The starting design is a nanobody that sits against a largely helical surface of a bacterial RidA family protein, using all three CDR loops and part of its framework.

Target sequence: MSTIRHVHQIPGYPAPHSPYSHAVVANGFVFVSGQIPVRPGGGPTEVVGATMQEQTRQCLRNVQAILEAAGSSLDRVVKVTVLLARPELYREMNEAYAEFFPGPKPARAMARFGADIPGVQVAIEAVALAG

Starting nanobody: QVQLVESGGGSAQPGGSLRLSCAVSGSLDGLLSMGWFRQAPGKQRELVARISSRDGSTNYADSVKGRFTISRDNGWNTVYLQSNSLKPEDSAVYYCNVLLDDNSSFGLPEYWGQGTQVTVSS

Predicted structure:
């Protein structure tokens, strides 16, 4: 029987007020909700960074923090989905992204980000092996 | 076909300096960035510094900010890492990295050197 654990409390991250968890742990995997480039405790109007590179780094730092709180790590990521509000800046996203995955790369999908969140150029979600 | 050859590694005392060089040859069509990564025994390879070919911006690992400086020549044939105020925790194999965009829809070609050892005495 598989158990499902919902991760709602992460140091430095407030519990979500919307209908989602920060992460869900099930069947040996951690599923991380899409991360926009805000600092922990910040709202959508507090976007970190003016460039795609800066925003990508913040998204991946947020993913890393959630994974570590769930007992996992970036080097255990098996799948990433990158959601681009500015798809023309794909190369800039890749510059920053490559900094976080210097070894074997996880599987990756890219899609257009359909939500209109002012200032947000990118969001990133991930799936990792649980610890 | 990009080839990378690191040099300038070696031993240093705490507080000392080393300048690493990476000679880059081959086609750099689509160049996005050049950088330095490092790997200590039993650790994962980690970013040290990167410099973007698109806008010249740099990014540094927090552990080296203010101590290390990445630079390159005008032709991108050599990338440098000036490593000052060295600490024993800086001991690692340092790898040069080149990141291209080859217009394949899914690949991001990376090229790595064979590495140069930096050892800072404890």
């Amino acid at each position: 029987m598989s158990t499902i654990r919902h991760v709602h409390q992460i140091p430095g991250y407030p519990a979500p007020h919307s209908p989602y968890s920060h992460a869900v742990v099930a069947n040996g995997f951690v599923f991380v909700s899409g991360q926009i480039p805000v600092r922990p405790g910040g709202g959508p109007t507090e976007v970190v960074g003016a460039t795609m590179q800066e925003q990508t780094r913040q998204c991946l730092r947020n993913v890393q923090a959630i994974l570590e709180a769930a007992g996992s790590s970036l080097d255990r990521v098996v799948k990433v989905t990158v959601l681009l509000a500015r798809p023309e800046l794909y190369r800039e996203m890749n510059e920053a992204y490559a900094e976080f995955f210097p070894g074997p790369k996880p599987a990756r999908a890219m899609a257009r980000f359909g939500a209109d969140i002012p200032g947000v150029q990118v969001a990133i979600e991930a799936v990792a092996l649980a610890g | 076909q990009v080839q990378l050859v690191e040099s300038g590694g070696g031993s240093a005392q705490p507080g000392g300096s080393l300048r690493l060089s990476c000679a880059v040859s081959g086609s750099l069509d689509g160049l996005l960035s050049m950088g330095w990564f490092r790997q200590a025994p039993g650790k994962q390879r980690e970013l040290v510094a990167r410099i973007s070919s698109r806008d010249g911006s740099t990014n540094y690992a927090d552990s080296v900010k203010g101590r290390f400086t990445i630079s390159r020549d005008n032709g991108w044939n050599t990338v440098y890492l000036q490593s000052n105020s060295l600490k024993p925790e800086d001991s690692a194999v340092y790898y040069c990295n080149v990141l291209l965009d080859d217009n394949s829809s899914f690949g991001l070609p990376e090229y790595w050197g064979q590495g140069t050892q930096v050892t800072v005495s404890s």

Numbering is sequential along each chain, with no antibody scheme. CDR1 and CDR2 meet target R91, E95 and E99, CDR3 reaches target R91, N94, A98 and K105, and the framework gathers around target P102. All structures and effects on binding are a model's presumably reasonable guesses, not measurements.

What happens with L to K at position 32, in the binder's CDR1? The replacement is predicted to be harmful. Leucine rests against target R91 and E95, whereas the lysine variant cannot be placed reliably. A positive charge might suit E95, but may be unwelcome beside R91. The starting design remains the incumbent, the best so far.

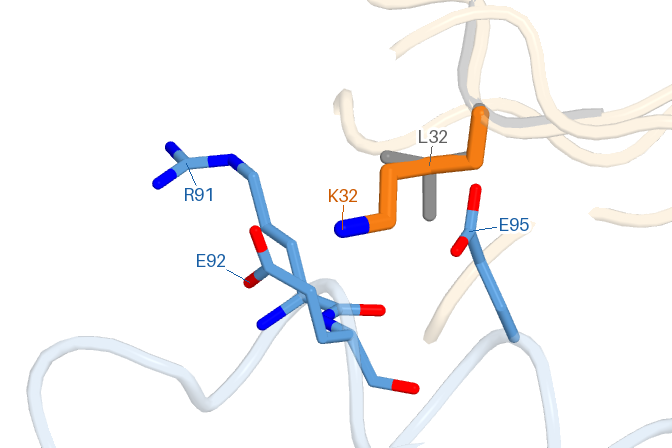
L to K at position 32, overlaid on the earlier pose, with the old side chain gray, the new one orange and target R91, E92 and E95 blue. In every panel, a dashed line is a polar contact in that particular model; only those that persist from model to model count as bonds in the text.

How does F to V at position 106, in CDR3, fare? It is favored by the calculation and enters the incumbent. Phenylalanine has no consistent partner, while valine grazes target R108 and M110. The smaller side chain may fit more easily beside this strand, though such light contact explains little.

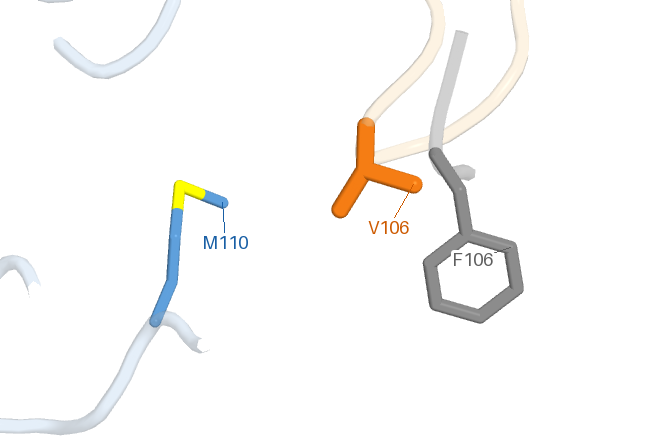
F to V at position 106, with target M110.

What about L to I at position 32 with S to R at position 52? This variant is expected to be a much weaker binder, and its placement is uncertain. Binder S52, in CDR2, hydrogen-bonds to target E95, which binder L32 also touches. Arginine may be too bulky despite its complementary charge, but either replacement could be responsible.

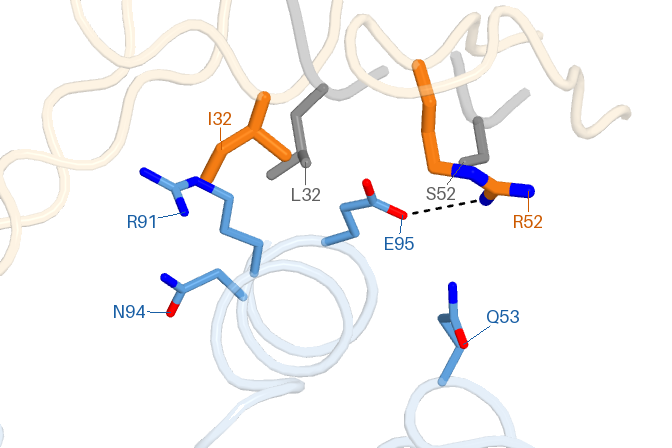
L to I at position 32 and S to R at position 52, with target Q53, R91, N94 and E95.

What follows from N to Y at position 59 with S to T at position 104? The pair is predicted to be very damaging. In CDR2, N59 lies against target R57 and hydrogen-bonds to target E99, while S104 in CDR3 has no stable contact. No dependable pose emerges, perhaps because a large ring cannot reproduce the small amide's geometry.

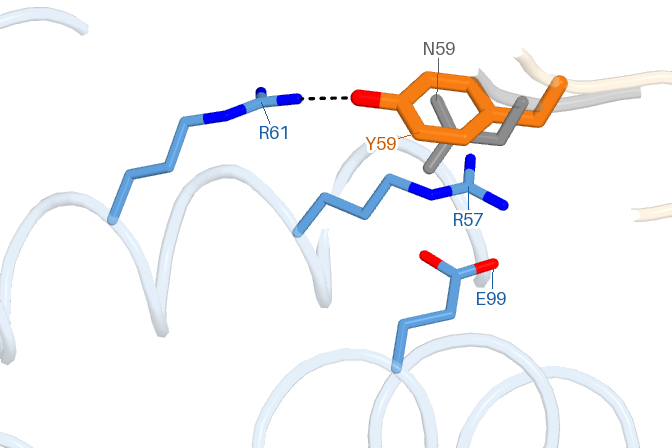
N to Y at position 59, with target R57, R61 and E99.

How does a round with L to S at position 32 and R to F at position 50 turn out? Predicted binding is much weaker, with no settled pose. Binder R50, in CDR2, forms a salt bridge with target E99 that phenylalanine cannot make. Serine also offers less surface than leucine to target R91 and E95, so both may contribute.

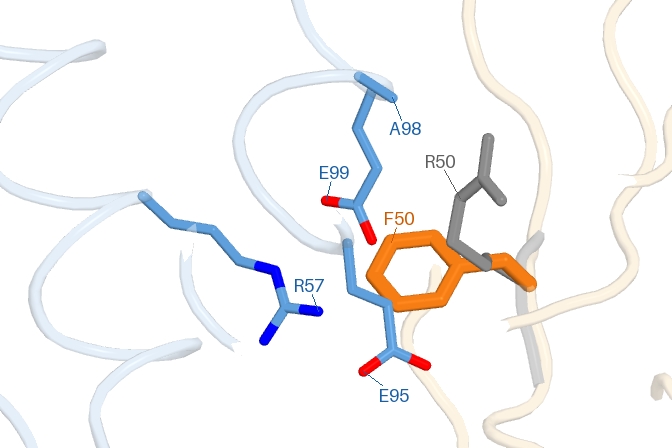
R to F at position 50, overlaid on the earlier pose, with target R57, E95, A98 and E99.

And R to N at position 50 with N to E at position 59? The calculation strongly disfavors them and finds no reliable placement. Both original residues engage target E99. Removing a positive charge and adding a negative one there plausibly turns attraction into repulsion.

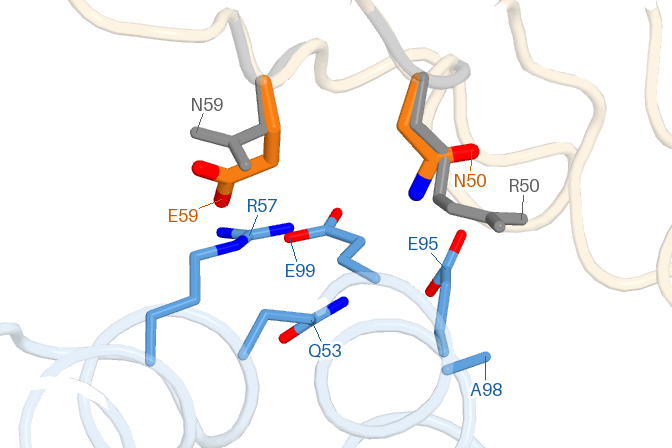
R to N at position 50 and N to E at position 59, overlaid on the earlier pose, with target R57, E95 and E99.

What comes of L to T at position 32 with L to V at position 108? Together they are predicted to be very harmful. Binder L32 contacts target R91 and E95, and L108 in CDR3 leans on target N94. Both side chains shorten, but without a trustworthy pose the cause stays open.

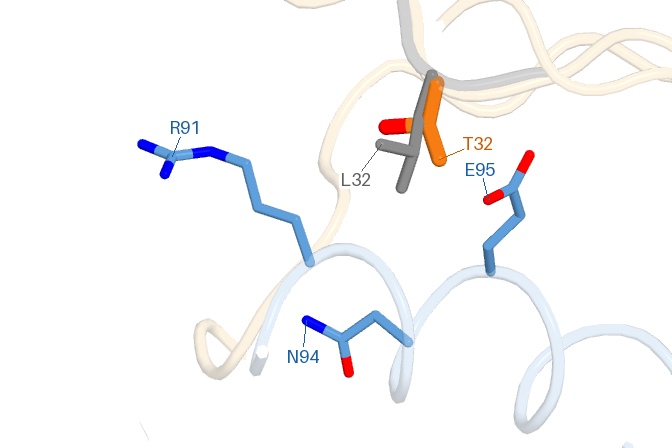
L to T at position 32, overlaid on the earlier pose, with target R91, N94 and E95.

What does L to V at position 32 do alone? It makes predicted binding much weaker and leaves the pose unresolved. In this incumbent, leucine's reach toward target R91 and E95 seems to matter, since valine is also nonpolar but shorter.

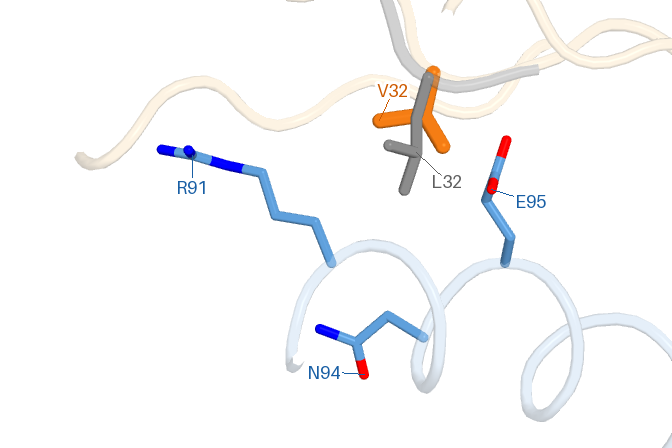
L to V at position 32, with target R91, N94 and E95.

How do R to S at position 54 and P to L at position 109 perform? They are predicted to be helpful, and both are carried forward. In CDR2, R54 forms a salt bridge with target E92 but presses against the like-charged target R91, whereas serine only brushes target Q53. Position 109, in CDR3, has no lasting contact either way.

Elsewhere, binder S105 gains packing and a backbone hydrogen bond with target Y90, binder V106 gains a backbone hydrogen bond to target N94, and binder L32 loses touch with target E95. Relieved repulsion or a loop freed from proline's constraint could explain the gain.

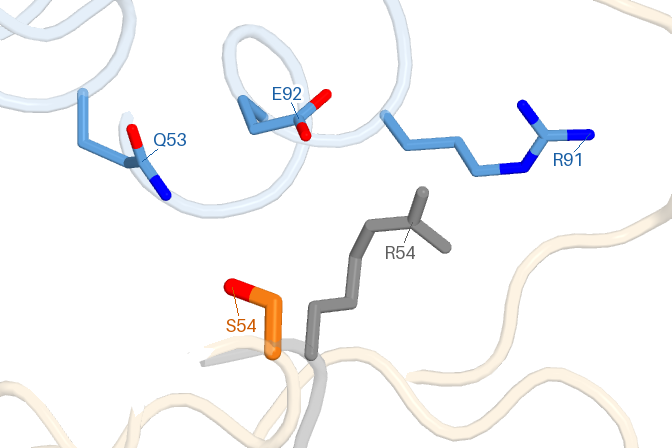
R to S at position 54, with target Q53, R91 and E92.

What is the effect of D to Y at position 101, in CDR3? A much weaker binder is expected. Aspartate nestles against target Y90 and R91, hydrogen-bonding to the first and forming a salt bridge with the second. Tyrosine yields no convincing pose, probably because it removes the charge and adds bulk.

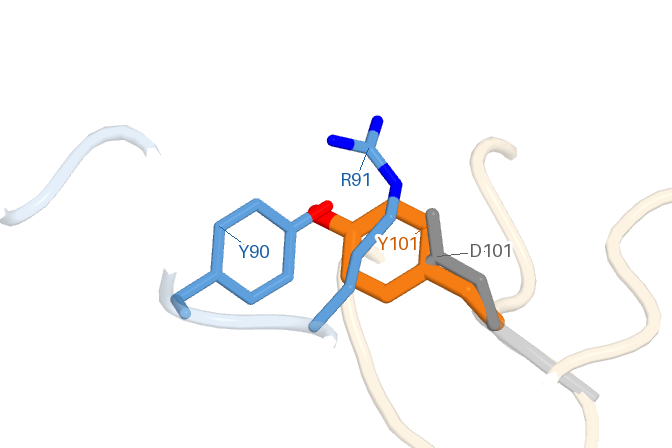
D to Y at position 101, overlaid on the earlier pose, with target Y90 and R91.

What if L to V at position 32 accompanies L to V at position 108? The combination is predicted to be highly advantageous and becomes the incumbent. The valines keep the leucines' contacts, with target R91 and N94 respectively. Binder L99 leaves target A98, and binder S105 and G107 lose their respective backbone hydrogen bonds to target Y90 and N94.

These contacts do not explain the gain. Valine at 32 fares badly alone in an earlier incumbent, so its effect apparently depends on position 108, the replacements at 54 and 109, or both.

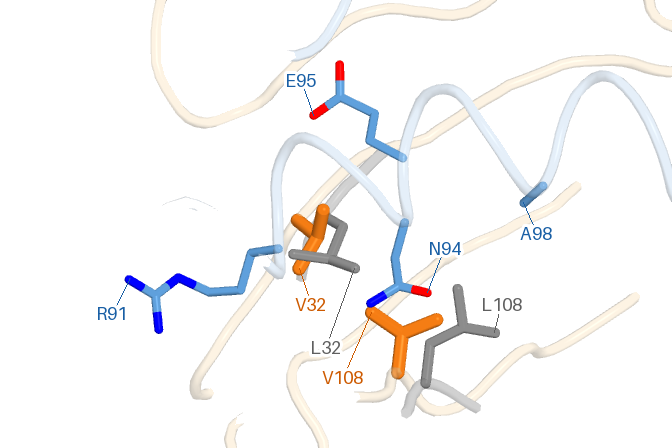
L to V at positions 32 and 108, with target R91, N94, E95 and A98.

Where do V to Y at position 106 and E to N at position 110 lead? Predicted binding is far weaker, and the pose becomes unreliable. Binder V106 touches target M110 and makes backbone hydrogen bonds to target N94 and R108, while binder E110 forms a salt bridge with target K105. Asparagine forfeits that charge pairing, and tyrosine may crowd the loop.

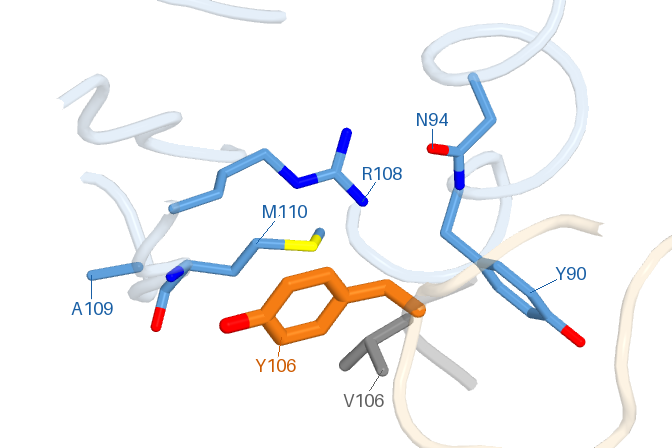
V to Y at position 106, overlaid on the earlier pose, with target Y90, N94, R108 and M110.

How about N to K at position 59 with S to T at position 104? This round is strongly disfavored by the calculation. Lysine still lies against target R57, but loses the hydrogen bond to target E99 and brings positive charge near target R57 and R61. Threonine loses only a faint contact with target Y90, making lysine the likelier cause, though it is not tested alone.

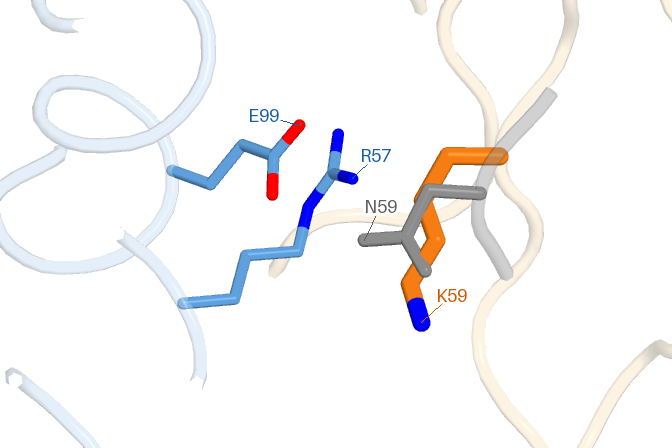
N to K at position 59, with target R57 and E99.

What does S to K at position 52 bring? It is predicted to be severely damaging, with no clear pose. Serine hydrogen-bonds to target E95. Lysine could in principle pair with that acid, but this result, like the earlier one involving arginine, suggests too little room for a long side chain.

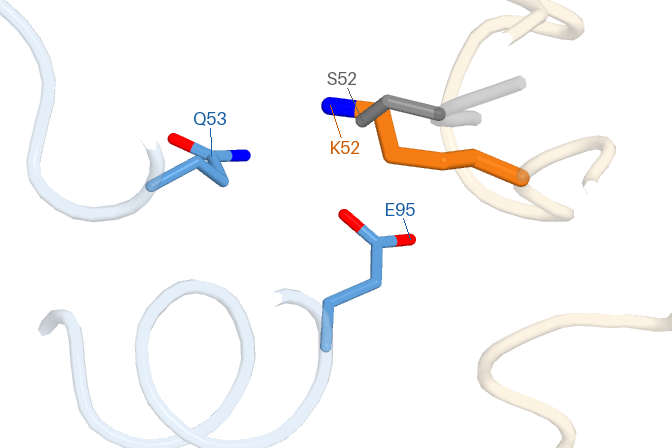
S to K at position 52, with target Q53 and E95.

How do V to I at position 32 and V to F at position 106 compare with the incumbent? The variant is expected to be a weaker binder. Isoleucine keeps contact with target R91 and adds target E95. Phenylalanine preserves the backbone hydrogen bonds to target N94 and R108 and the packing against target M110. The contacts offer no clear reason for the decline.

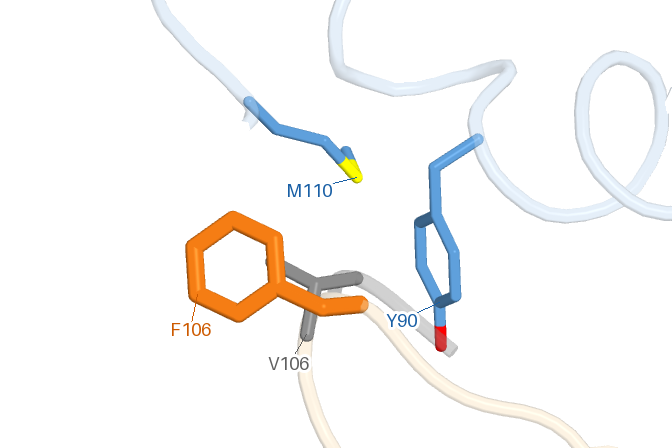
V to F at position 106, with target Y90 and M110.

What results from R to H at position 50 with N to W at position 103? They are predicted to be very harmful, and no credible pose is found. Binder R50 lies along target E95 and E99, forming a salt bridge with the latter that a shorter, mostly neutral histidine is unlikely to keep. N103 in CDR3 only skims target Y90, though tryptophan's bulk could also interfere.

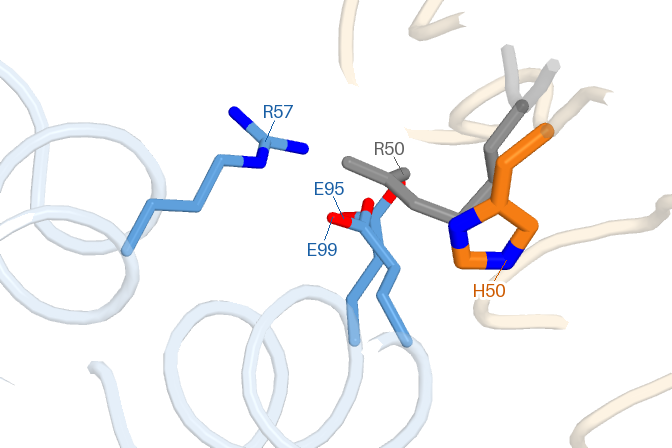
R to H at position 50, overlaid on the earlier pose, with target R57, E95 and E99.

The best design overall carries V32, S54, V106, V108 and L109. It is expected to be a much stronger binder than the start, and its interface is modelled with confidence.

Final nanobody: QVQLVESGGGSAQPGGSLRLSCAVSGSLDGLVSMGWFRQAPGKQRELVARISSSDGSTNYADSVKGRFTISRDNGWNTVYLQSNSLKPEDSAVYYCNVLLDDNSSVGVLEYWGQGTQVTVSS

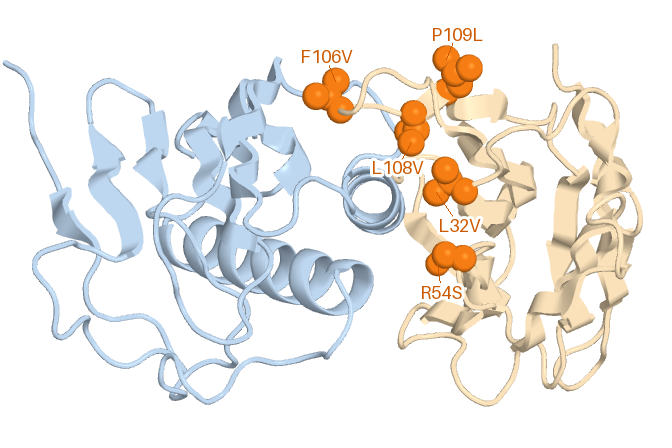
The final complex, with the target pale blue, the binder pale orange and side chains that differ from the start as orange spheres.

Against this target, the predictions favor three charge pairs: binder R50 with target E99, binder D101 with target R91, and binder E110 with target K105. Of these, only D101 is tested alone. They also favor compact hydrogen-bonding side chains at binder positions 52 and 59, facing target E95 and E99. Framework residues F37, R45 and W112 surround target P102, while binder Q44 and L47 meet target D75 and E99, though none is varied.

Small nonpolar side chains are favored at binder positions 32, 106 and 108, against target R91, M110 and N94. The valines at 32 and 108 are seen to help only as a pair, alongside S54 and L109. The predictions argue against long or bulky residues at 52, 59 and 101, against giving up the three charge pairs, and against lysine beside the target's arginines.